Q: What is the target?

A: It is a group 1 truncated hemoglobin, a small heme protein, from Bailinhaonella thermotolerans.

Q: Here is the target sequence: MDLSVYERLGGSYTLARVIPHFYVRLLTDSALAGRLRGVDVGRLACRQLEFLGALMGGPPMGRDVDLAGAHRRLGITDGDFDRAVAHLAESLRAHGATAEEAEVVVECVGLFRDQIVSAPVDTA

The starting minibinder has 73 residues: SEDEEVERVFFKLVEGVRDNADNLEELIPEAEEALKIIKELARKDPSKNKDMLIHLLEDALAAARRVVRRQRQ

This is the structural model for those sequences.
Amino acid sequence: MDLSVYERLGGSYTLARVIPHFYVRLLTDSALAGRLRGVDVGRLACRQLEFLGALMGGPPMGRDVDLAGAHRRLGITDGDFDRAVAHLAESLRAHGATAEEAEVVVECVGLFRDQIVSAPVDTA
Amino acid sequence: SEDEEVERVFFKLVEGVRDNADNLEELIPEAEEALKIIKELARKDPSKNKDMLIHLLEDALAAARRVVRRQRQ
């Protein structure tokens, strides 16, 4: 039986370190920082810890999450998404994930791209 | 509230790191005091939000200290 990435990294203890590091990287990235203006980062980070944990094979979330609703007002583009995911991969690697493990997590997050990206409506 | 004040200090610090701000060295003591405050609040009234804010502020401080070291070179 293979261990989940969640279990191999040390579970919620490790993710509680990964998520803050990830958000500091996002907020210090000048290309992304405007997207996060006015966000309650403590509460958002808690939600992301639960979501990422479940995605990586850890405990299921305690309640349903509306990814589209949670990200709708942020105006996230495909380019912003790619950039954010690169920061997530770096944060995972900084906390003990191998390159292969970080890529698996990033690919899993990528399945939710359409729920997170706010595509501009172009009717011109 | 003290939670909102700590969060405001956190964002000031993060903006300083992002912008390689000249006043970043001056922000560090303010952020260190904010960290002390939120740790005490978390001790008195624990919550996941406070734990996350502590870790966020710790990481922002680490980033700020690295930037200041580079500025002094």

Where does it sit?

A: On a mostly helical site, where target P20, V24, L27, V41 and L49 offer nonpolar surface and polar residues such as H21, T28 and E50 lie nearby. From the binder's helix 1, F10, F11 and V14 pack against target L27, while V17 and R18 meet target T28. From helix 3, M52, H55 and L56 gather around target P20. Every statement about binding here rests on prediction, with structures and outcomes computed rather than measured.

Q: Each step mutates the baseline, the best binder so far. What do K44R and K48E do together?

A: The predicted effect is positive, and both enter the baseline. Position 44, in helix 2, has no lasting target contact before or after. In helix 3, K48 only grazes target C46, whereas E48 sits near the similarly charged target E50. Binder H55 also loses its hydrogen bond to target R17. These contacts do not explain the gain, and neither mutation can be credited alone.

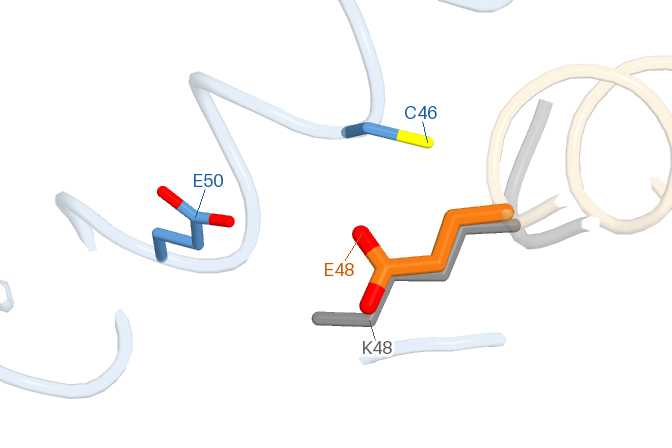
K48E is shown with target C46 and E50, with the old side chain gray, the new one orange and target residues blue. Throughout, dashed lines are the polar contacts of just the one model drawn; the text follows the consensus of the predictions, so the two can differ.

Q: What about D59A, in helix 3?

A: Predicted affinity rises, so A59 is kept. The aspartate hydrogen-bonds to the backbone of target H21 and packs against H21 and V24. Alanine gives up that bond and rests on target P20 and V24. A small nonpolar group probably suits this patch better than a carboxylate, which is costly to pull out of water.

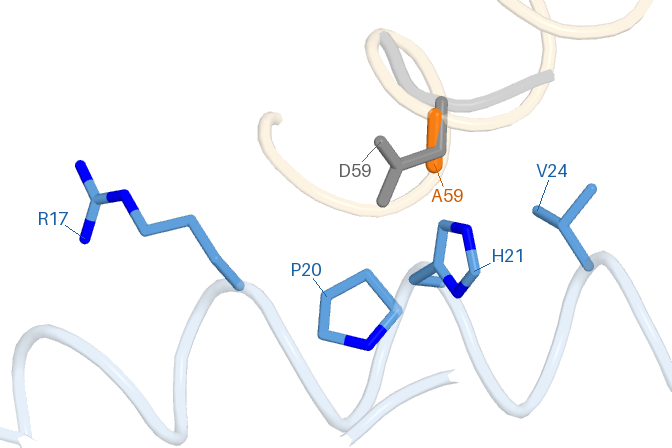
D59A is shown with target R17, P20, H21 and V24.

Q: And A60F, next door?

A: It brings a large predicted loss and is dropped. A60 only brushes target V24, and with phenylalanine there is no reliable placement of the binder. The ring may not fit, though that is an inference without new contacts to inspect.

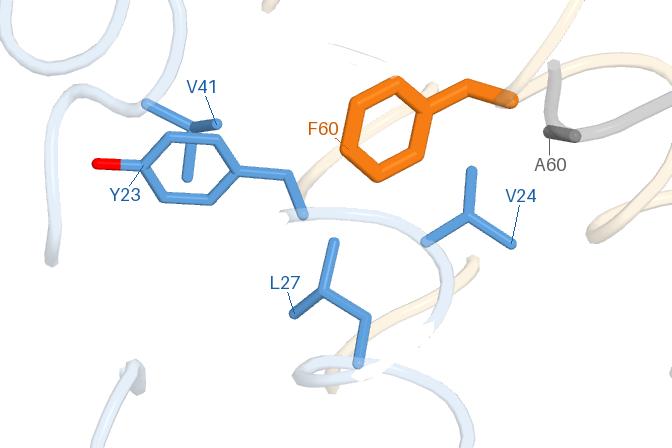
A60F is shown with target Y23, V24, L27 and V41.

Q: How does L56A fare?

A: It is predicted to destabilize the complex, so L56 stays. Leucine reaches from helix 3 to target P20 and V41, while alanine hardly reaches them or V24. Binder M52 picks up target A16, but binder N49 loses a hydrogen bond to the backbone of target R43, and A59 leaves target P20. The shorter side chain likely leaves a nonpolar space underfilled.

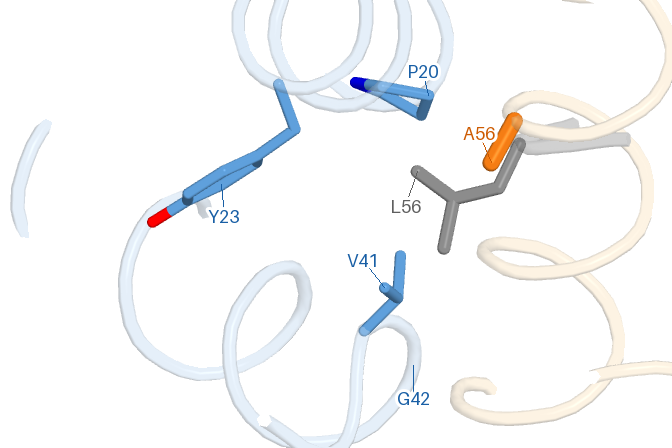
L56A is shown with target P20, Y23, V41 and G42.

Q: What happens with A63L?

A: The variant is a poorer predicted binder and is set aside. Farther along helix 3, A63 skims target V24. Leucine packs against target T28 instead, while binder A59 loses target P20. The extra bulk may nudge the helix away, so a new contact need not be a net benefit.

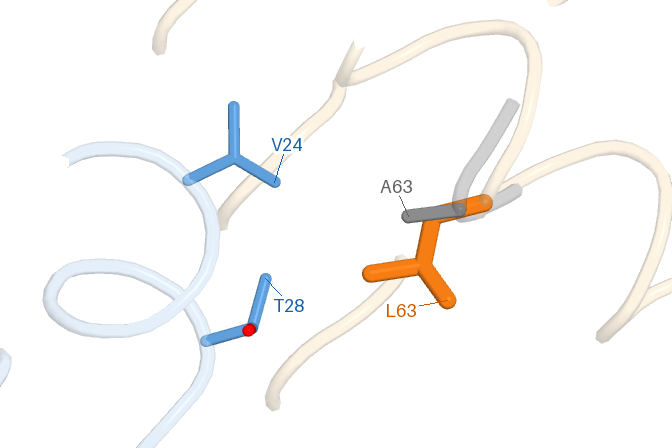
A63L is shown with target V24 and T28.

Q: What comes of F10M with N49D?

A: Predicted affinity falls sharply, and neither is kept. The F10 ring spans target V24, L27 and V41, but the flexible methionine holds no lasting contact. In helix 3, D49 lacks the asparagine's amide hydrogens and its bond to the target R43 backbone, merely grazing R43 and C46. Either loss could be responsible.

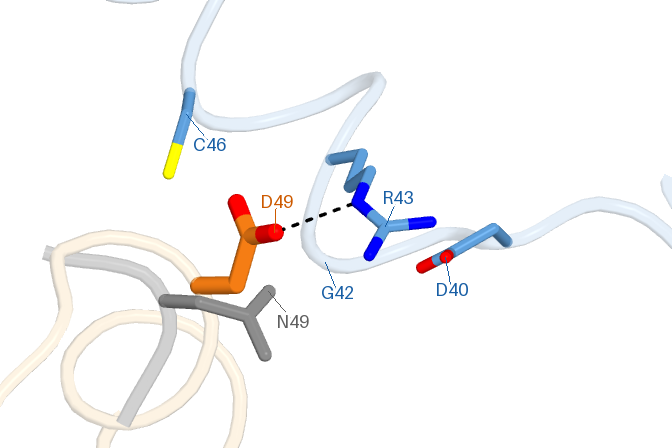
N49D is shown with target D40, G42, R43 and C46.

Q: And R18L with M52L?

A: The predicted effect is strongly negative, leaving the baseline unchanged. Binder R18 lies against target T28 and S30, and M52 stretches across target P20, G42, A45, C46 and L49. The double mutant has no dependable docked position. Both mutations trade a long, flexible side chain for a shorter, branched one, and their effects cannot be separated.

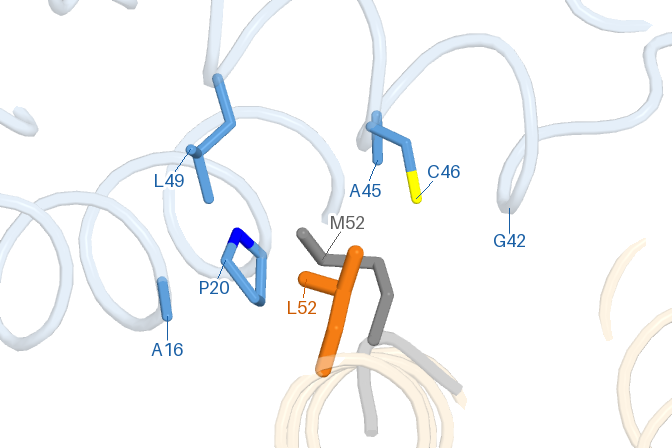
M52L is shown with target A16, P20, G42, A45, C46 and L49.

Q: What does V17Y do in helix 1?

A: It gives a large predicted loss, so V17 remains. Both side chains pack against target T28. With tyrosine, however, binder R18 leaves target S30 and comes close to target R37, another positive charge. The ring seems to displace its neighbor into a less favorable setting.

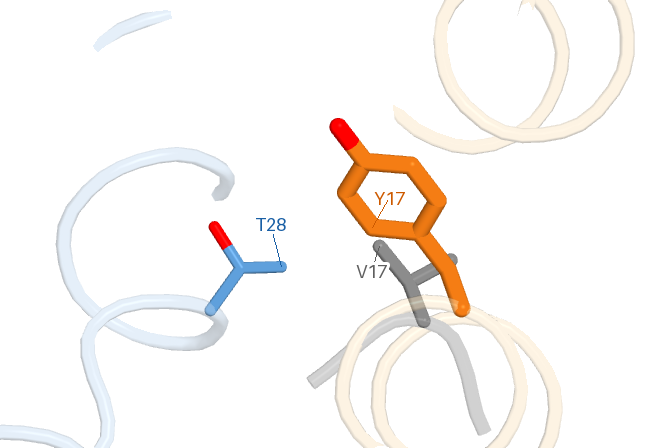
V17Y is shown with target T28.

Q: How about M52L with L53Y?

A: This is a far poorer predicted binder, and it is discarded. L52 retains target G42, A45 and C46 but loses P20 and L49, suggesting that methionine's reach matters. Binder L53 lightly touches target V41 and G42, whereas Y53 presses on G42. Binder F10 also loses target V41, and N49 its backbone hydrogen bond. Crowding by tyrosine could contribute as much as the change at 52.

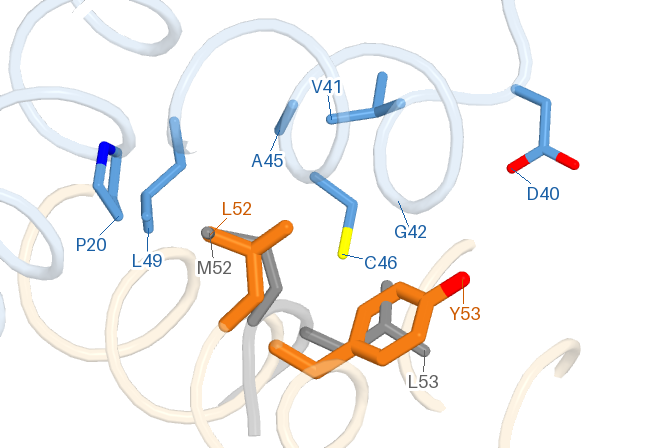
M52L and L53Y are shown with target P20, D40, V41, G42, A45, C46 and L49.

Q: What is the result of A59P?

A: Predicted affinity falls, and alanine stays. Proline keeps target V24 but exchanges P20 for H21. Binder V14 gains target T28 and E48 moves away from target E50, but F10 loses target V41 and N49 its hydrogen bond. Proline cannot donate a backbone hydrogen bond, so it may distort helix 3 and shift the interface.

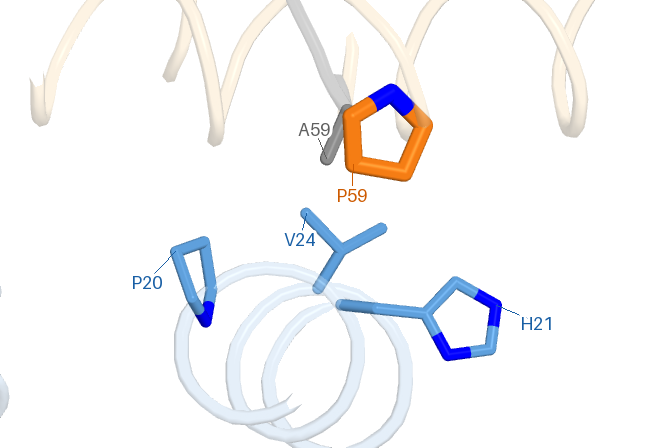
A59P is shown with target P20, H21 and V24.

Q: And R18L with A59F?

A: The pair is predicted to destabilize the complex greatly and is not adopted. In the baseline, R18 meets target T28 and S30, and A59 meets target P20 and V24. The variant cannot be placed with confidence. Phenylalanine may be too large for alanine's spot, but R18L could also account for the result.

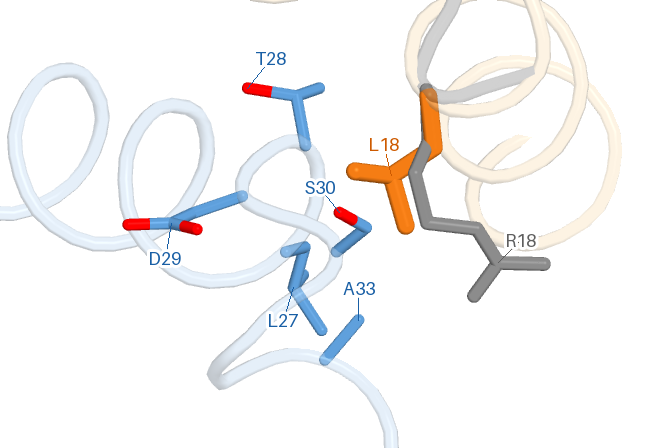
R18L is shown with target L27, T28, D29, S30 and A33, with the variant laid onto the earlier design's pose.

Q: What follows from R18F with H55K?

A: A large predicted loss follows, so the baseline stands. The pair replaces the arginine beside target T28 and S30, and the histidine resting on target A16 and P20. No trustworthy arrangement emerges. An aromatic ring may suit the polar surface poorly, or a charged lysine the nonpolar one.

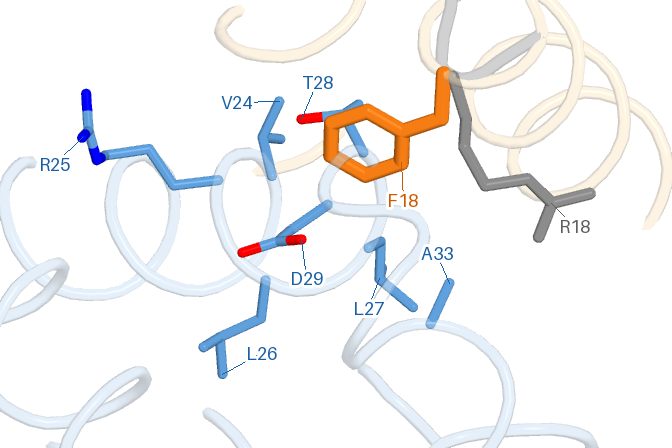
R18F is shown with target V24, R25, L26, L27, T28, D29 and A33, with the variant laid onto the earlier design's pose.

Q: How do E48G and A60K turn out?

A: Predicted affinity drops steeply, and both are left behind. Glycine removes the negative charge near target E50, and lysine replaces the alanine that skims target V24, but the binder's position becomes uncertain. Glycine may loosen helix 3. Lysine, like phenylalanine earlier, may be too big for position 60.

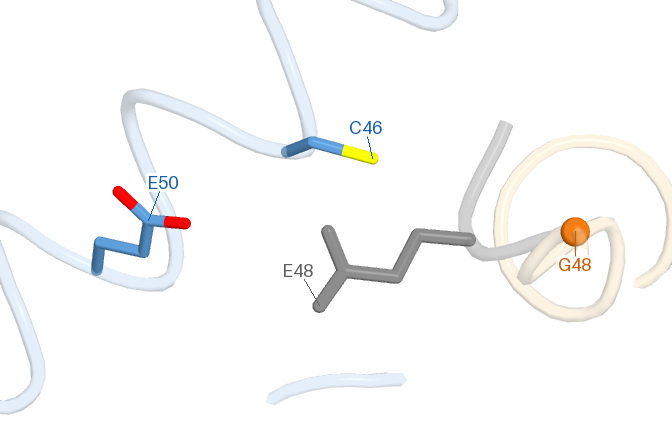
E48G is shown with target C46 and E50, with the variant laid onto the earlier design's pose.

Q: What about V14T?

A: It yields a predicted gain and joins the baseline. Threonine has much the same shape as valine, with a hydroxyl replacing one methyl, and still packs against target L27. Binder L56 additionally reaches target Y23. A subtle reseating may be the reason, since no new hydrogen bond appears.

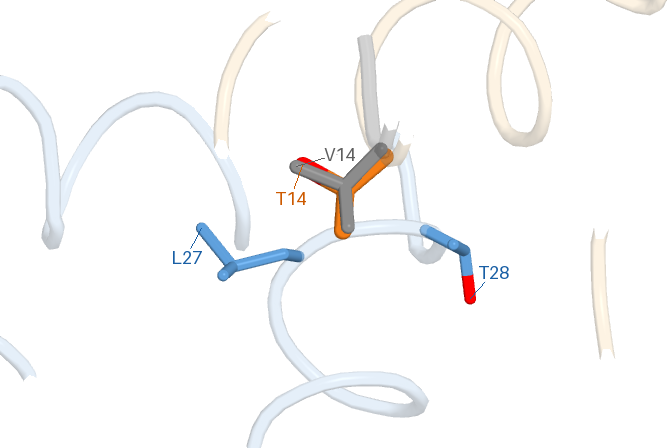
V14T is shown with target L27 and T28.

Q: And R18Y with N49Y?

A: Their predicted effect is heavily negative, and neither carries forward. In this baseline, R18 lies along target T28, D29, S30 and A33, while N49 just brushes target G42, R43 and C46. With two tyrosines, no convincing binding position is found. Either ring might crowd its site.

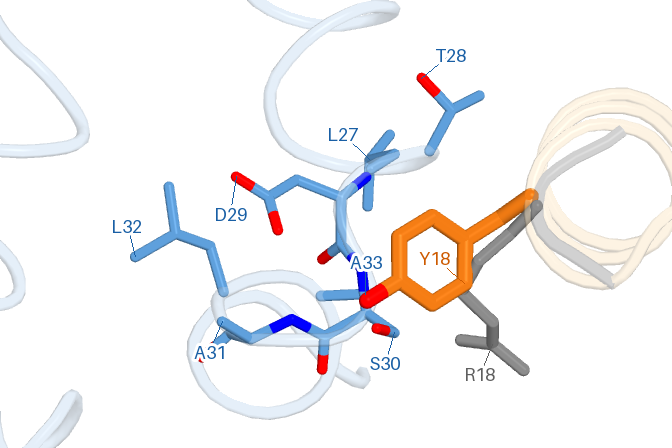
R18Y is shown with target L27, T28, D29, S30, A31, L32 and A33, with the variant laid onto the earlier design's pose.

Q: What does E5A do?

A: Predicted affinity is essentially unchanged, and E5 is retained. Neither side chain at this helix 1 position makes steady contact with the target, which fits a neutral result.

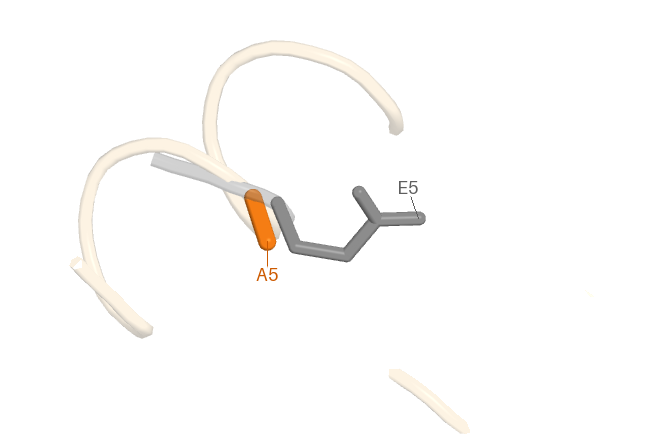
E5A is shown, with no target residue close enough to be drawn.

Q: Which design is best overall?

A: The one carrying V14T, K44R, K48E and D59A. It is a far better predicted binder than the start, with a confidently modelled interface.

Its sequence is: SEDEEVERVFFKLTEGVRDNADNLEELIPEAEEALKIIKELARRDPSENKDMLIHLLEAALAAARRVVRRQRQ

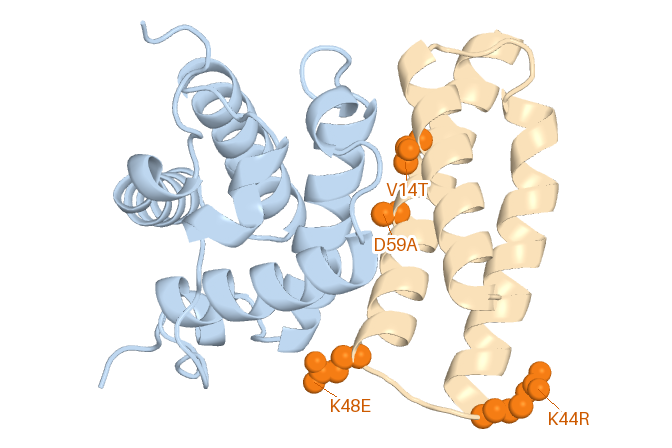
The whole final complex is shown with the target pale blue, the binder pale orange and side chains that differ from the start as orange spheres.

Q: What does this target want from a binder?

A: The predictions favor nonpolar packing from two helices, with closely fitted side chains. On the binder's helix 1, F10 and F11 cover target L27 and V41, threonine at 14 sits on target L27, and compact V17 meets target T28. On helix 3, long M52 bridges target P20 and L49, H55 rests on target A16 and P20, and L56 fills the space by target P20, Y23 and V41. Alanine is favored at 59, 60 and 63.

The predictions also favor keeping R18 along the polar stretch from target T28 to S30, although it, F10, M52 and H55 are only changed in pairs, and F11 never. R44 and E48 help as a pair, for unclear reasons.

The mutations to avoid, by these predictions, are bulky ones at 17, 60 and 63, shrinking L56, and proline or aspartate at 59. Snug fit appears to matter more here than extra bulk or preserving every hydrogen bond.